User: The target is the Transcription regulator PadR N-terminal domain-containing protein from Pseudonocardiaceae.

Target sequence: MVARREPKMTLPTQLVLGVLLAEPDKEHYGLEVCQAAGLPSGTVHPILARLESCGWVTSQWEEVDPREQGRPRRRYYRMTPDGVAAAQAAVARAHGSITRLGLLRAHPAGGT

Starting antibody Fv: VH: EVQLVQSGAEVKKPGESLKISCKGSGYSLIMYRVGWVRQMPGKGLEWMGDIYMFLSFIYYSEKFKVQVTISADKSISTAYLQWSSLKASDTAMYYCARNSDGGWLPLAYWGQGTLVTVSS VL: DIVMTQTPLSLSVTPGQPASISCRSSQSLVGGSGRNYLHWYLQKPGQSPQLLIYEASNRFEGVPDRFSGSGSGTDFTLKISRVEAEDVGVYYCMQSDERPYTFGQGTKVEIK

The predicted pose of the binder on its target:
């Protein structure tokens, strides 16, 4: 395992974690994270890779048949149990008006 | 053993307000998603909505979103379900339930329930 | 909303005999990972619901191995290999694939 150091809590990282932490029991596809966080894929995918390398997230390819779906298989991401706890602690340390504003704007219509 | 402790039974009249609470037994709910479930007398279970307390993300079932308010006070790690004006049809048992550690299992642990009786 | 339909709604069982409860959903509960977002709960008389089976087939902590779950997609089954007096109560299936989460109507299991 490469270094297990905590990811740097940049605002984009906090937004990605906010999306994942809102539904920790669900798989999240990369495009869905980008849309919910309001961030381009070139920003989100390196963050997801760093979260996976530190053990906060796991990823797998879809098990569905691409021919039945009419599209390529998508990679999905899920928080690990340790990742949920660690991410909450890290976001709390970086918490403030930035975290509150960023996370609220990253979670549209699905939450009331 | 009970993992969540809810506030006690309530006897109310139509038109009165009510706020019932849910708290972890000896631990903080801040890292958990807490759902509210209604069970009318002799009926099944109905999911009303939930709150992810740390981020204050709230979902409502469409049926309940104008009837109740789901909220939390993070400083005392407490989730709430609230009515501004009770109706007799609100008579029911109300459960809170939280997800498992790590968030993988929704409604894994349940409170003891709060019986709300609304009658004239 | 995903409609969950249980059959039978009532079941009277001789102690030591098997019981089987069916749950059907109005749409597939399978995620991209192959996970089924279907769970089973038991509410014993006068008690709160308790989780028995998660993700169709996994026993929750402390649940006896006489309980088993099976099925995928839209059709799920809970089986009790030998019903005991302590198994009396109402059994619910519940889906967590999408909000609002929805329960089946419940199956009341009694000893005759």
């Amino acid at each position: 395992m490469v270094a297990r150091r905590e990811p740097k809590m940049t605002l984009p990282t906090q937004l990605v974690l906010g999306v994942l932490l809102a539904e920790p029991d669900k798989e999240h596809y990369g495009l869905e994270v980008c849309q919910a966080a309001g961030l381009p894929s070139g920003t989100v995918h390196p963050i997801l890779a760093r979260l996976e390398s530190c053990g906060w997230v796991t990823s797998q390819w879809e098990e569905v048949d691409p021919r039945e779906q009419g599209r390529p298989r998508r990679r999905y991401y899920r928080m690990t149990p340790d990742g949920v706890a660690a991410a909450q602690a890290a976001v709390a340390r970086a918490h403030g008006s930035i975290t509150r504003l960023g996370l609220l704007r990253a979670h549209p219509a699905g939450g009331t | 053993e009970v993992q969540l402790v809810q506030s006690g039974a309530e006897v109310k009249k139509p038109g009165e307000s009510l706020k019932i609470s849910c708290k972890g037994s000896g631990y903080s709910l801040i890292m958990y998603r807490v759902g509210w479930v209604r069970q009318m007398p002799g009926k099944g279970l109905e999911w009303m909505g939930d709150i992810y307390m740390f981020l204050s993300f709230i979902y409502y079932s469409e049926k309940f979103k104008v009837q109740v308010t789901i909220s939390a006070d993070k400083s005392i790690s407490t989730a709430y379900l609230q009515w501004s004006s009770l109706k007799a049809s609100d008579t029911a048992m109300y459960y809170c339930a939280r997800n498992s550690d790590g968030g993988w299992l929704p409604l894994a642990y349940w409170g003891q329930g709060t019986l709300v009786t609304v009658s004239s | 909303d995903i409609v969950m339909t249980q059959t039978p709604l009532s079941l009277s069982v001789t102690p030591g005999q098997p019981a089987s409860i069916s749950c059907r959903s109005s749409q597939s509960l399978v995620g991209g990972s192959g996970r089924n977002y279907l769970h089973w709960y038991l509410q014993k008389p006068g008690q709160s619901p308790q989780l028995l089976i998660y993700e169709a087939s996994n026993r929750f902590e402390g649940v006896p191995d006489r309980f088993s779950g099976s099925g995928s997609g839209t059709d799920f089954t809970l089986k009790i290999s030998r019903v005991e007096a302590e198994d009396v109560g109402v059994y619910y299936c519940m889906q967590s694939d999408e909000r609002p989460y929805t329960f089946g109507q419940g199956t009341k299991v009694e000893i005759k």

Model: All the structures and binding outcomes discussed here are computational predictions, and none has been measured.

User: With each chain numbered sequentially, H: for heavy and L: for light, what does L:Y37W do?

Model: L:Tyr37, in CDR-L1, has no assignable contacts, because the starting antibody cannot be placed reliably on the target. The substitution is predicted to be neutral. The larger aromatic ring leaves the placement just as uncertain, so the starting design remains the template, the best design so far and the parent of each new mutant.

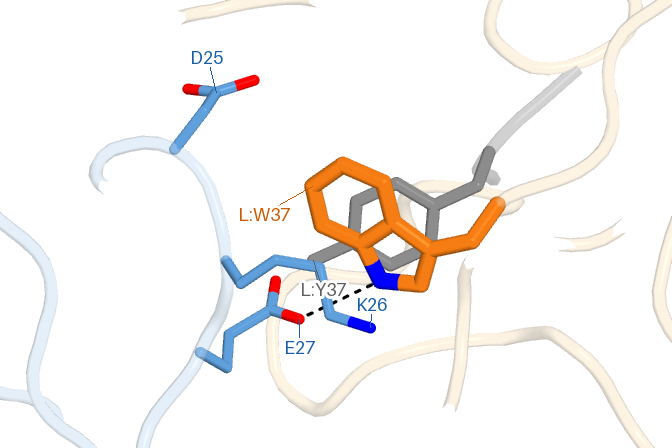
L:Y37W is shown with the old side chain in gray, the new one in orange, and target Asp25, Lys26 and Glu27 in blue. In every panel, a dashed line is a polar contact in that particular model; the text follows the consensus of the predictions, so the two can differ.

User: What about H:F54Y, in CDR-H2?

Model: The partners of H:Phe54 are likewise unknown. This mutant ranks about level with the template and is not kept. The tyrosine does rest against target Val91, but adding a hydroxyl to the ring brings no evident advantage.

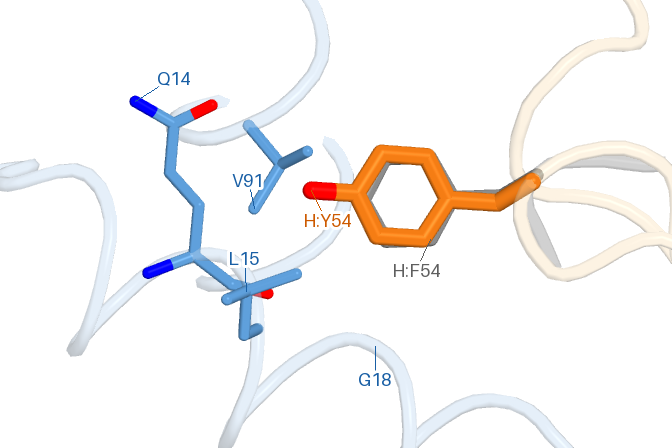
H:F54Y is shown with target Gln14, Leu15, Gly18 and Val91, with the old binder laid onto the new pose.

User: How does H:G102D fare?

Model: H:Gly102 lies in CDR-H3, with no defined position against the target. Predicted affinity is essentially unchanged, and the glycine stays. The aspartate only grazes target Pro24 and Val84, nonpolar side chains that probably have little to offer a carboxylate.

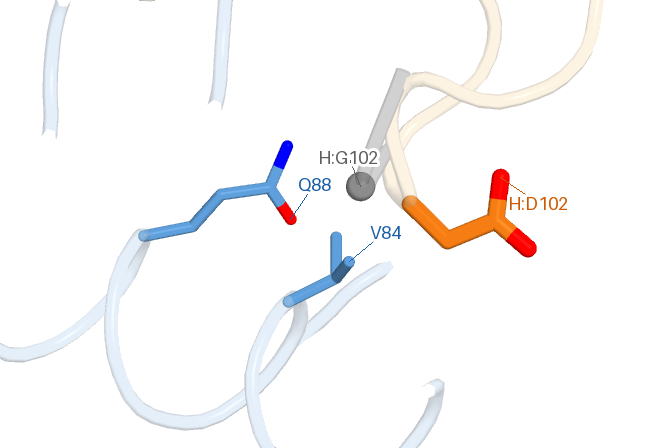
H:G102D appears with target Val84 and Gln88, with the old binder superimposed on the new pose.

User: What happens with H:F54H + L:S33K?

Model: Neither H:Phe54 nor L:Ser33, in CDR-L1, has dependable contacts in the template. The predicted effect is negative, so both substitutions are dropped. One makes a ring more polar and the other adds a positive charge, but with no trustworthy pose, the loss cannot be traced to either.

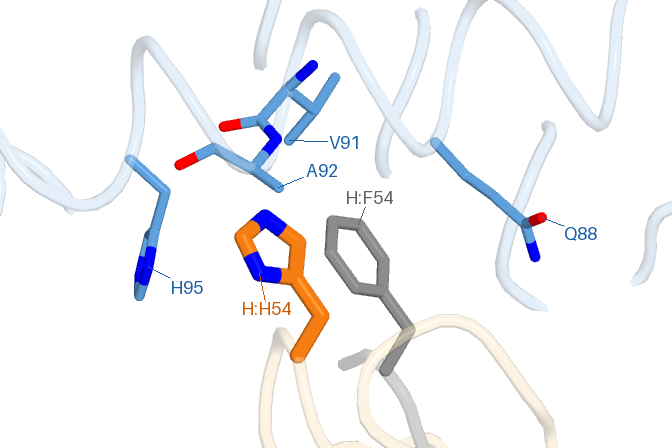
H:F54H is drawn with target Gln88, Val91, Ala92 and His95.

User: And H:L55R?

Model: This replaces H:Leu55, a hydrophobic CDR-H2 residue whose contacts are unresolved, with a long, positively charged one. The mutant ranks lower and is discarded. Its placement is also uncertain, so a preference for a nonpolar side chain here is only an inference from the chemistry.

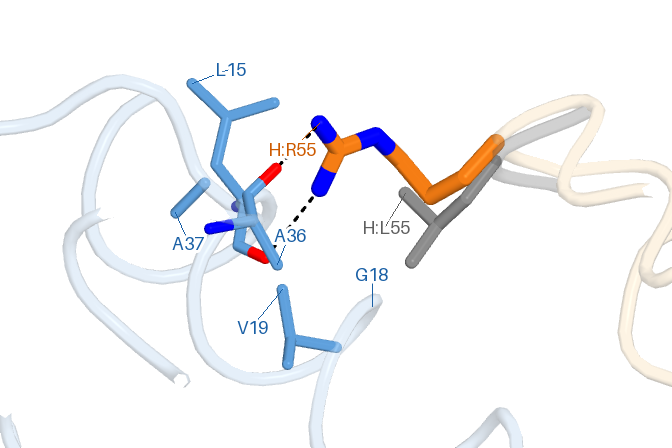
H:L55R is shown with target Leu15, Gly18, Val19, Ala36 and Ala37, with the old binder laid onto the new pose.

User: What comes of H:Y52M + H:L55S?

Model: H:Tyr52 shares CDR-H2 with H:Leu55, and neither has an established partner. Predicted affinity is lower, leaving the template as it is. No reliable pose emerges. Losing an aromatic ring and a branched hydrophobic side chain may remove useful packing surface, though their separate effects are unknown.

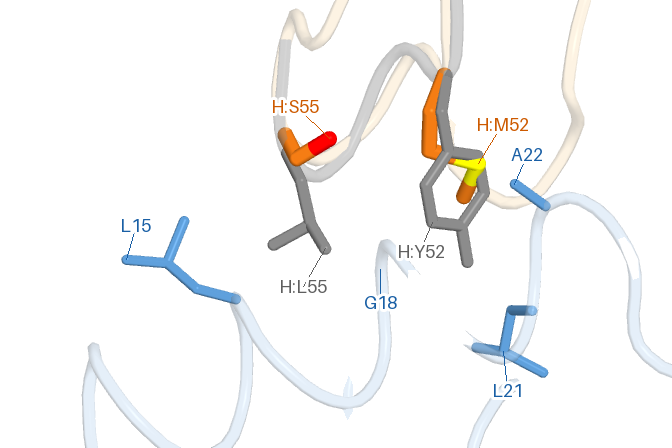
H:Y52M + H:L55S appears with target Leu15, Gly18, Leu21 and Ala22, with the old binder overlaid on the new pose.

User: How about H:Y52L + L:Y37H?

Model: Two tyrosines are replaced, both without assignable contacts. The combination is predicted to be deleterious and is not carried forward. The complex remains too uncertain to explain why, or to say which tyrosine matters more.

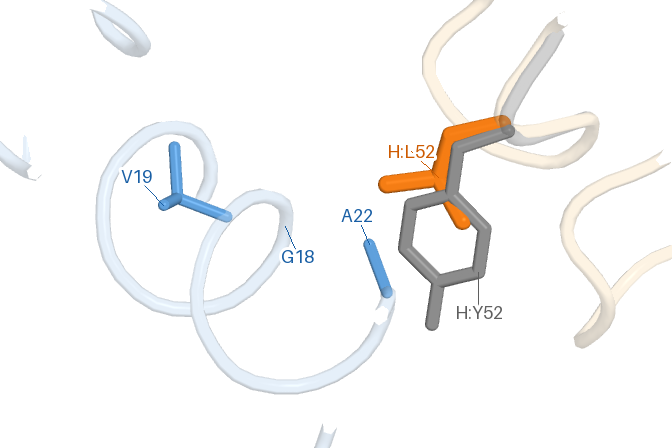
H:Y52L is drawn with target Gly18, Val19 and Ala22, with the old binder superimposed on the new pose.

User: What does H:F57L do?

Model: H:Phe57 is another CDR-H2 residue with undetermined partners. Leucine is predicted to be neutral, so the template keeps phenylalanine. The swap preserves hydrophobic character, which may be why it is tolerated, but there is no dependable pose to check that against.

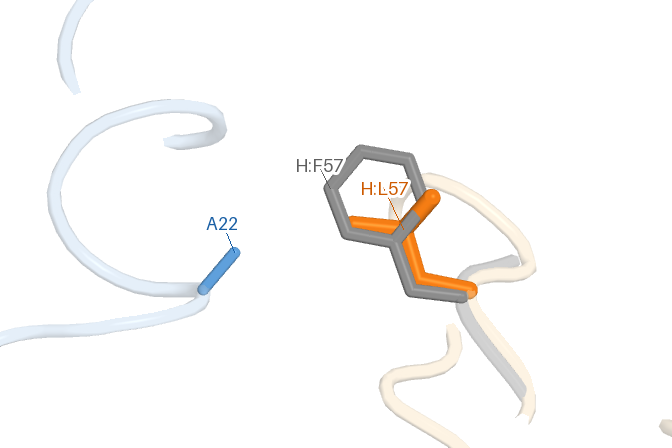
H:F57L is shown with target Ala22, with the old binder laid onto the new pose.

User: What is the prediction for H:L55K?

Model: H:Leu55, still without defined contacts, gives way to a flexible side chain ending in an amine. The predicted effect is negative, and leucine stays. The lysine cannot be placed with confidence. Since both lysine and arginine are unfavorable as single substitutions, this position probably suits a hydrophobic group better than a positive charge.

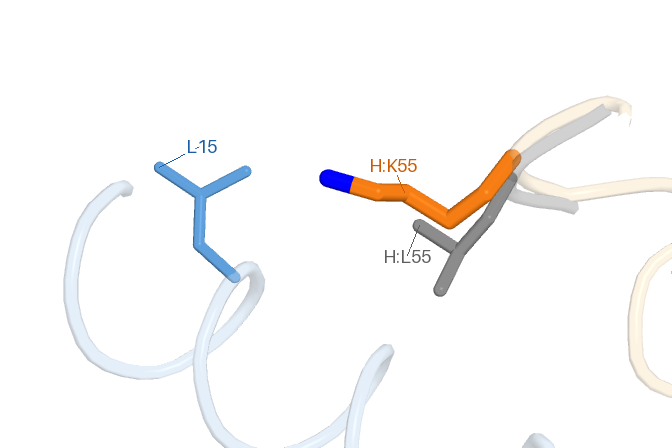
H:L55K appears with target Leu15, with the old binder overlaid on the new pose.

User: What about H:G102N + L:G31A?

Model: These glycines, in CDR-H3 and CDR-L1, have no reliable contacts in the template. The mutant ranks higher and becomes the new template. H:Asn102 lies against target Pro81, while L:Ala31 just brushes target Glu27. Replacing glycine restricts backbone freedom, so steadier loops may contribute along with the new packing. The substitutions arrive together, and neither can take the credit alone.

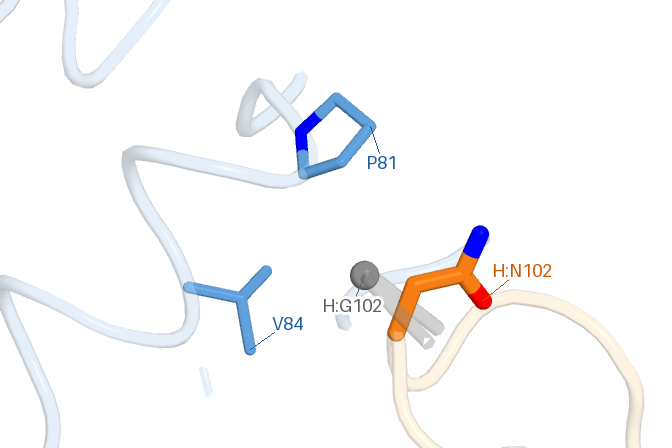
H:G102N is drawn with target Pro81 and Val84.

User: How does H:N99R fare on that template?

Model: H:Asn99, in CDR-H3, makes no consistent contact with the target. Arginine is predicted to be beneficial and is carried forward. It packs against target Pro24 and hydrogen-bonds to target Gln88, so its length probably lets it reach partners that asparagine cannot.

The surrounding interface shifts too. H:Tyr52 and H:Phe54 now press against target Gly18, and H:Tyr52 forms a hydrogen bond to that residue's backbone. Meanwhile, the backbone of H:Met31 loses its hydrogen bond to target Gln88, and H:Trp104 leaves target Thr80. The gain may reflect this whole rearrangement.

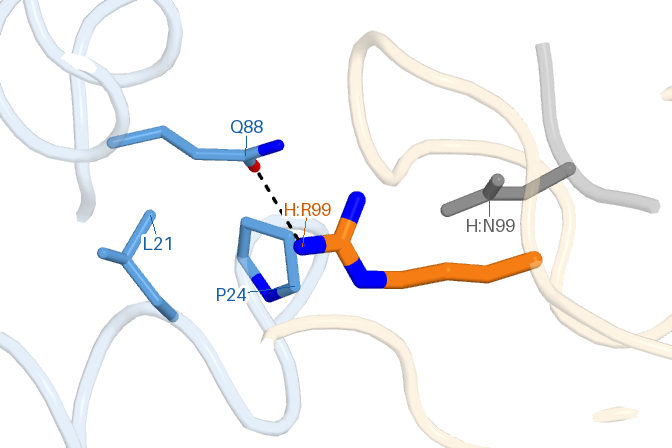
H:N99R is shown with target Leu21, Pro24 and Gln88.

User: What happens with H:Y52F?

Model: H:Tyr52 now hydrogen-bonds to the backbone of target Gly18 and sits against target Gly18, Leu21 and Ala22. Without the hydroxyl, predicted affinity is higher, and this mutant becomes the template. Phenylalanine gives up the hydrogen bond but keeps the same packing partners, and H:Tyr32 gains contact with target Gln88.

A hydroxyl must shed water to enter an interface, and its hydrogen bond may not repay that cost on such a nonpolar patch. Phenylalanine also retains the ring that methionine and leucine lack, although those two appear only alongside other substitutions on an earlier template.

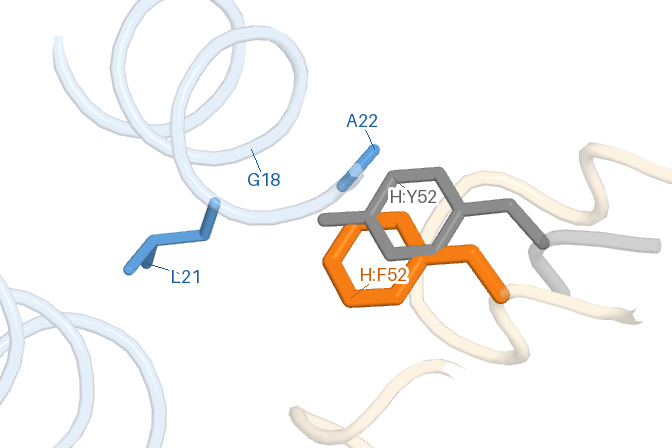
H:Y52F appears with target Gly18, Leu21 and Ala22.

User: And H:M31L, in CDR-H1?

Model: H:Met31 rests on target Gln88 and Val91, along one face of a helix. The predicted effect is positive, so leucine joins the template. It keeps those contacts and adds target Ala92, while elsewhere L:Ser33 gains a hydrogen bond to target Glu27. The branched, less flexible side chain probably fits this helical surface more snugly.

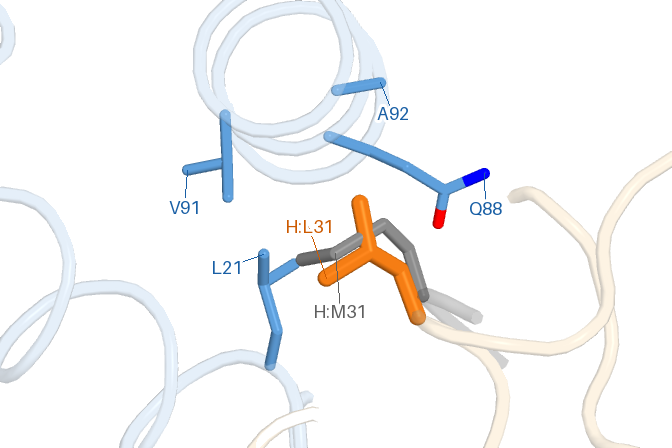
H:M31L is drawn with target Leu21, Gln88, Val91 and Ala92.

User: What does H:W104Y + L:Y37D do?

Model: H:Trp104, in CDR-H3, lies against target Pro81. L:Tyr37 hydrogen-bonds to the backbone of target Asp25 and leans on target Lys26. The pair ranks about the same as the template and is not adopted.

H:Tyr104 packs against target Asp25 instead, and L:Asp37 forms a salt bridge with target Lys26. The backbone-to-backbone hydrogen bond between H:Gly103 and target Asp25 disappears. The new interactions seem merely to offset the lost ones, so a salt bridge need not bring a net gain.

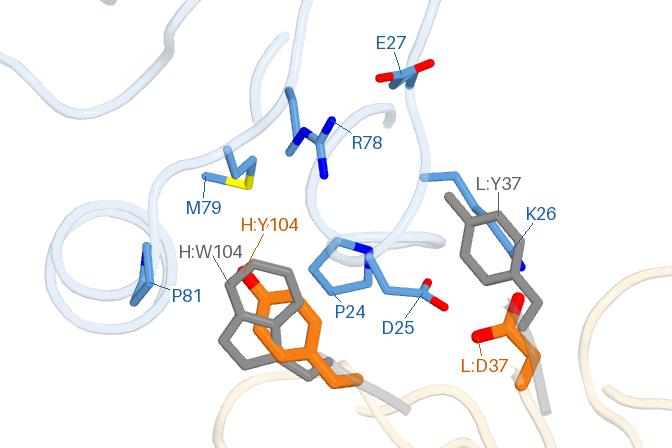
H:W104Y + L:Y37D is shown with target Pro24, Asp25, Lys26, Glu27, Arg78, Met79 and Pro81.

User: How about H:D101N?

Model: H:Asp101, in CDR-H3, makes only glancing contact with target Val84. Removing its charge is predicted to be neutral, and the template is unchanged. Asparagine skims the same valine, and neighboring H:Asn102 regains packing against target Pro81, which has lapsed in the template. H:Asp101 is probably too peripheral for its charge to matter much.

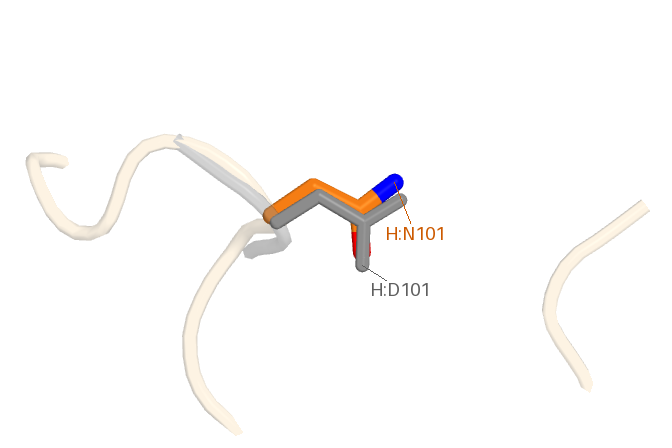
H:D101N is shown with no target residue close enough to be drawn.

User: Which design is best overall?

Model: It carries H:M31L + H:Y52F + H:N99R + H:G102N + L:G31A. It ranks far higher than the starting antibody, and its interface is predicted with confidence.

Final sequence: VH: EVQLVQSGAEVKKPGESLKISCKGSGYSLILYRVGWVRQMPGKGLEWMGDIFMFLSFIYYSEKFKVQVTISADKSISTAYLQWSSLKASDTAMYYCARRSDNGWLPLAYWGQGTLVTVSS VL: DIVMTQTPLSLSVTPGQPASISCRSSQSLVAGSGRNYLHWYLQKPGQSPQLLIYEASNRFEGVPDRFSGSGSGTDFTLKISRVEAEDVGVYYCMQSDERPYTFGQGTKVEIK

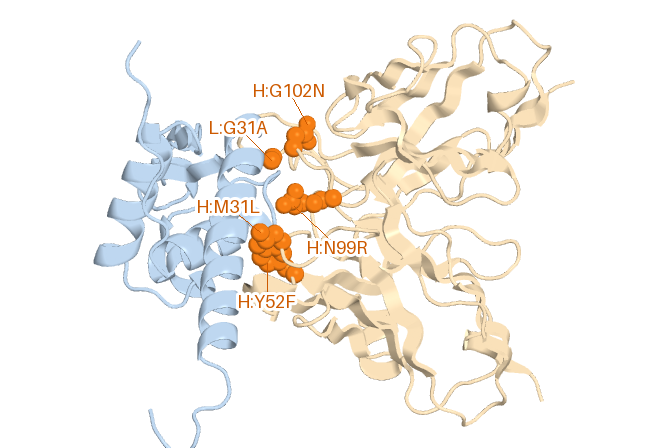
The whole final complex is shown with the target in pale blue, the binder in pale orange, and the side chains that differ from the start as orange spheres.

User: What does this target want from a binder?

Model: The predictions favor hydrophobic side chains against its helices. In CDR-H2, H:Phe52, H:Leu55 and H:Phe57 together cover target Gly18, Val19, Leu21, Ala22 and Ala36, while H:Phe54 spans from target Gln14 and Gly18 to Val91 and His95. Leucine is preferred to methionine at H:31, beside target Val91 and Ala92. At H:99, a long hydrogen-bond donor is favored, with arginine reaching target Pro24 and sharing target Gln88 with H:Tyr32. Nearby, H:Trp104 covers target Pro81, and H:Arg33 bonds to the backbone of target Ala22.

The target loop from Glu23 to Glu27 takes mostly polar partners in the model. H:Gly103, L:Arg35 and L:Tyr37 hydrogen-bond to the backbone of target Asp25, the backbone of L:Ser96 to target Lys26, and L:Ser33 to target Glu27, while L:Arg99 forms a salt bridge with target Glu23. Most of these are not varied individually, so their importance is less certain, as is any cost of having L:Arg35 near the like-charged target Arg78.

The predictions argue against a positive charge at H:55 and a ring hydroxyl at H:52. More tentatively, since the evidence comes from paired substitutions, they also disfavor serine at H:55, histidine at H:54 and loss of the ring at H:52.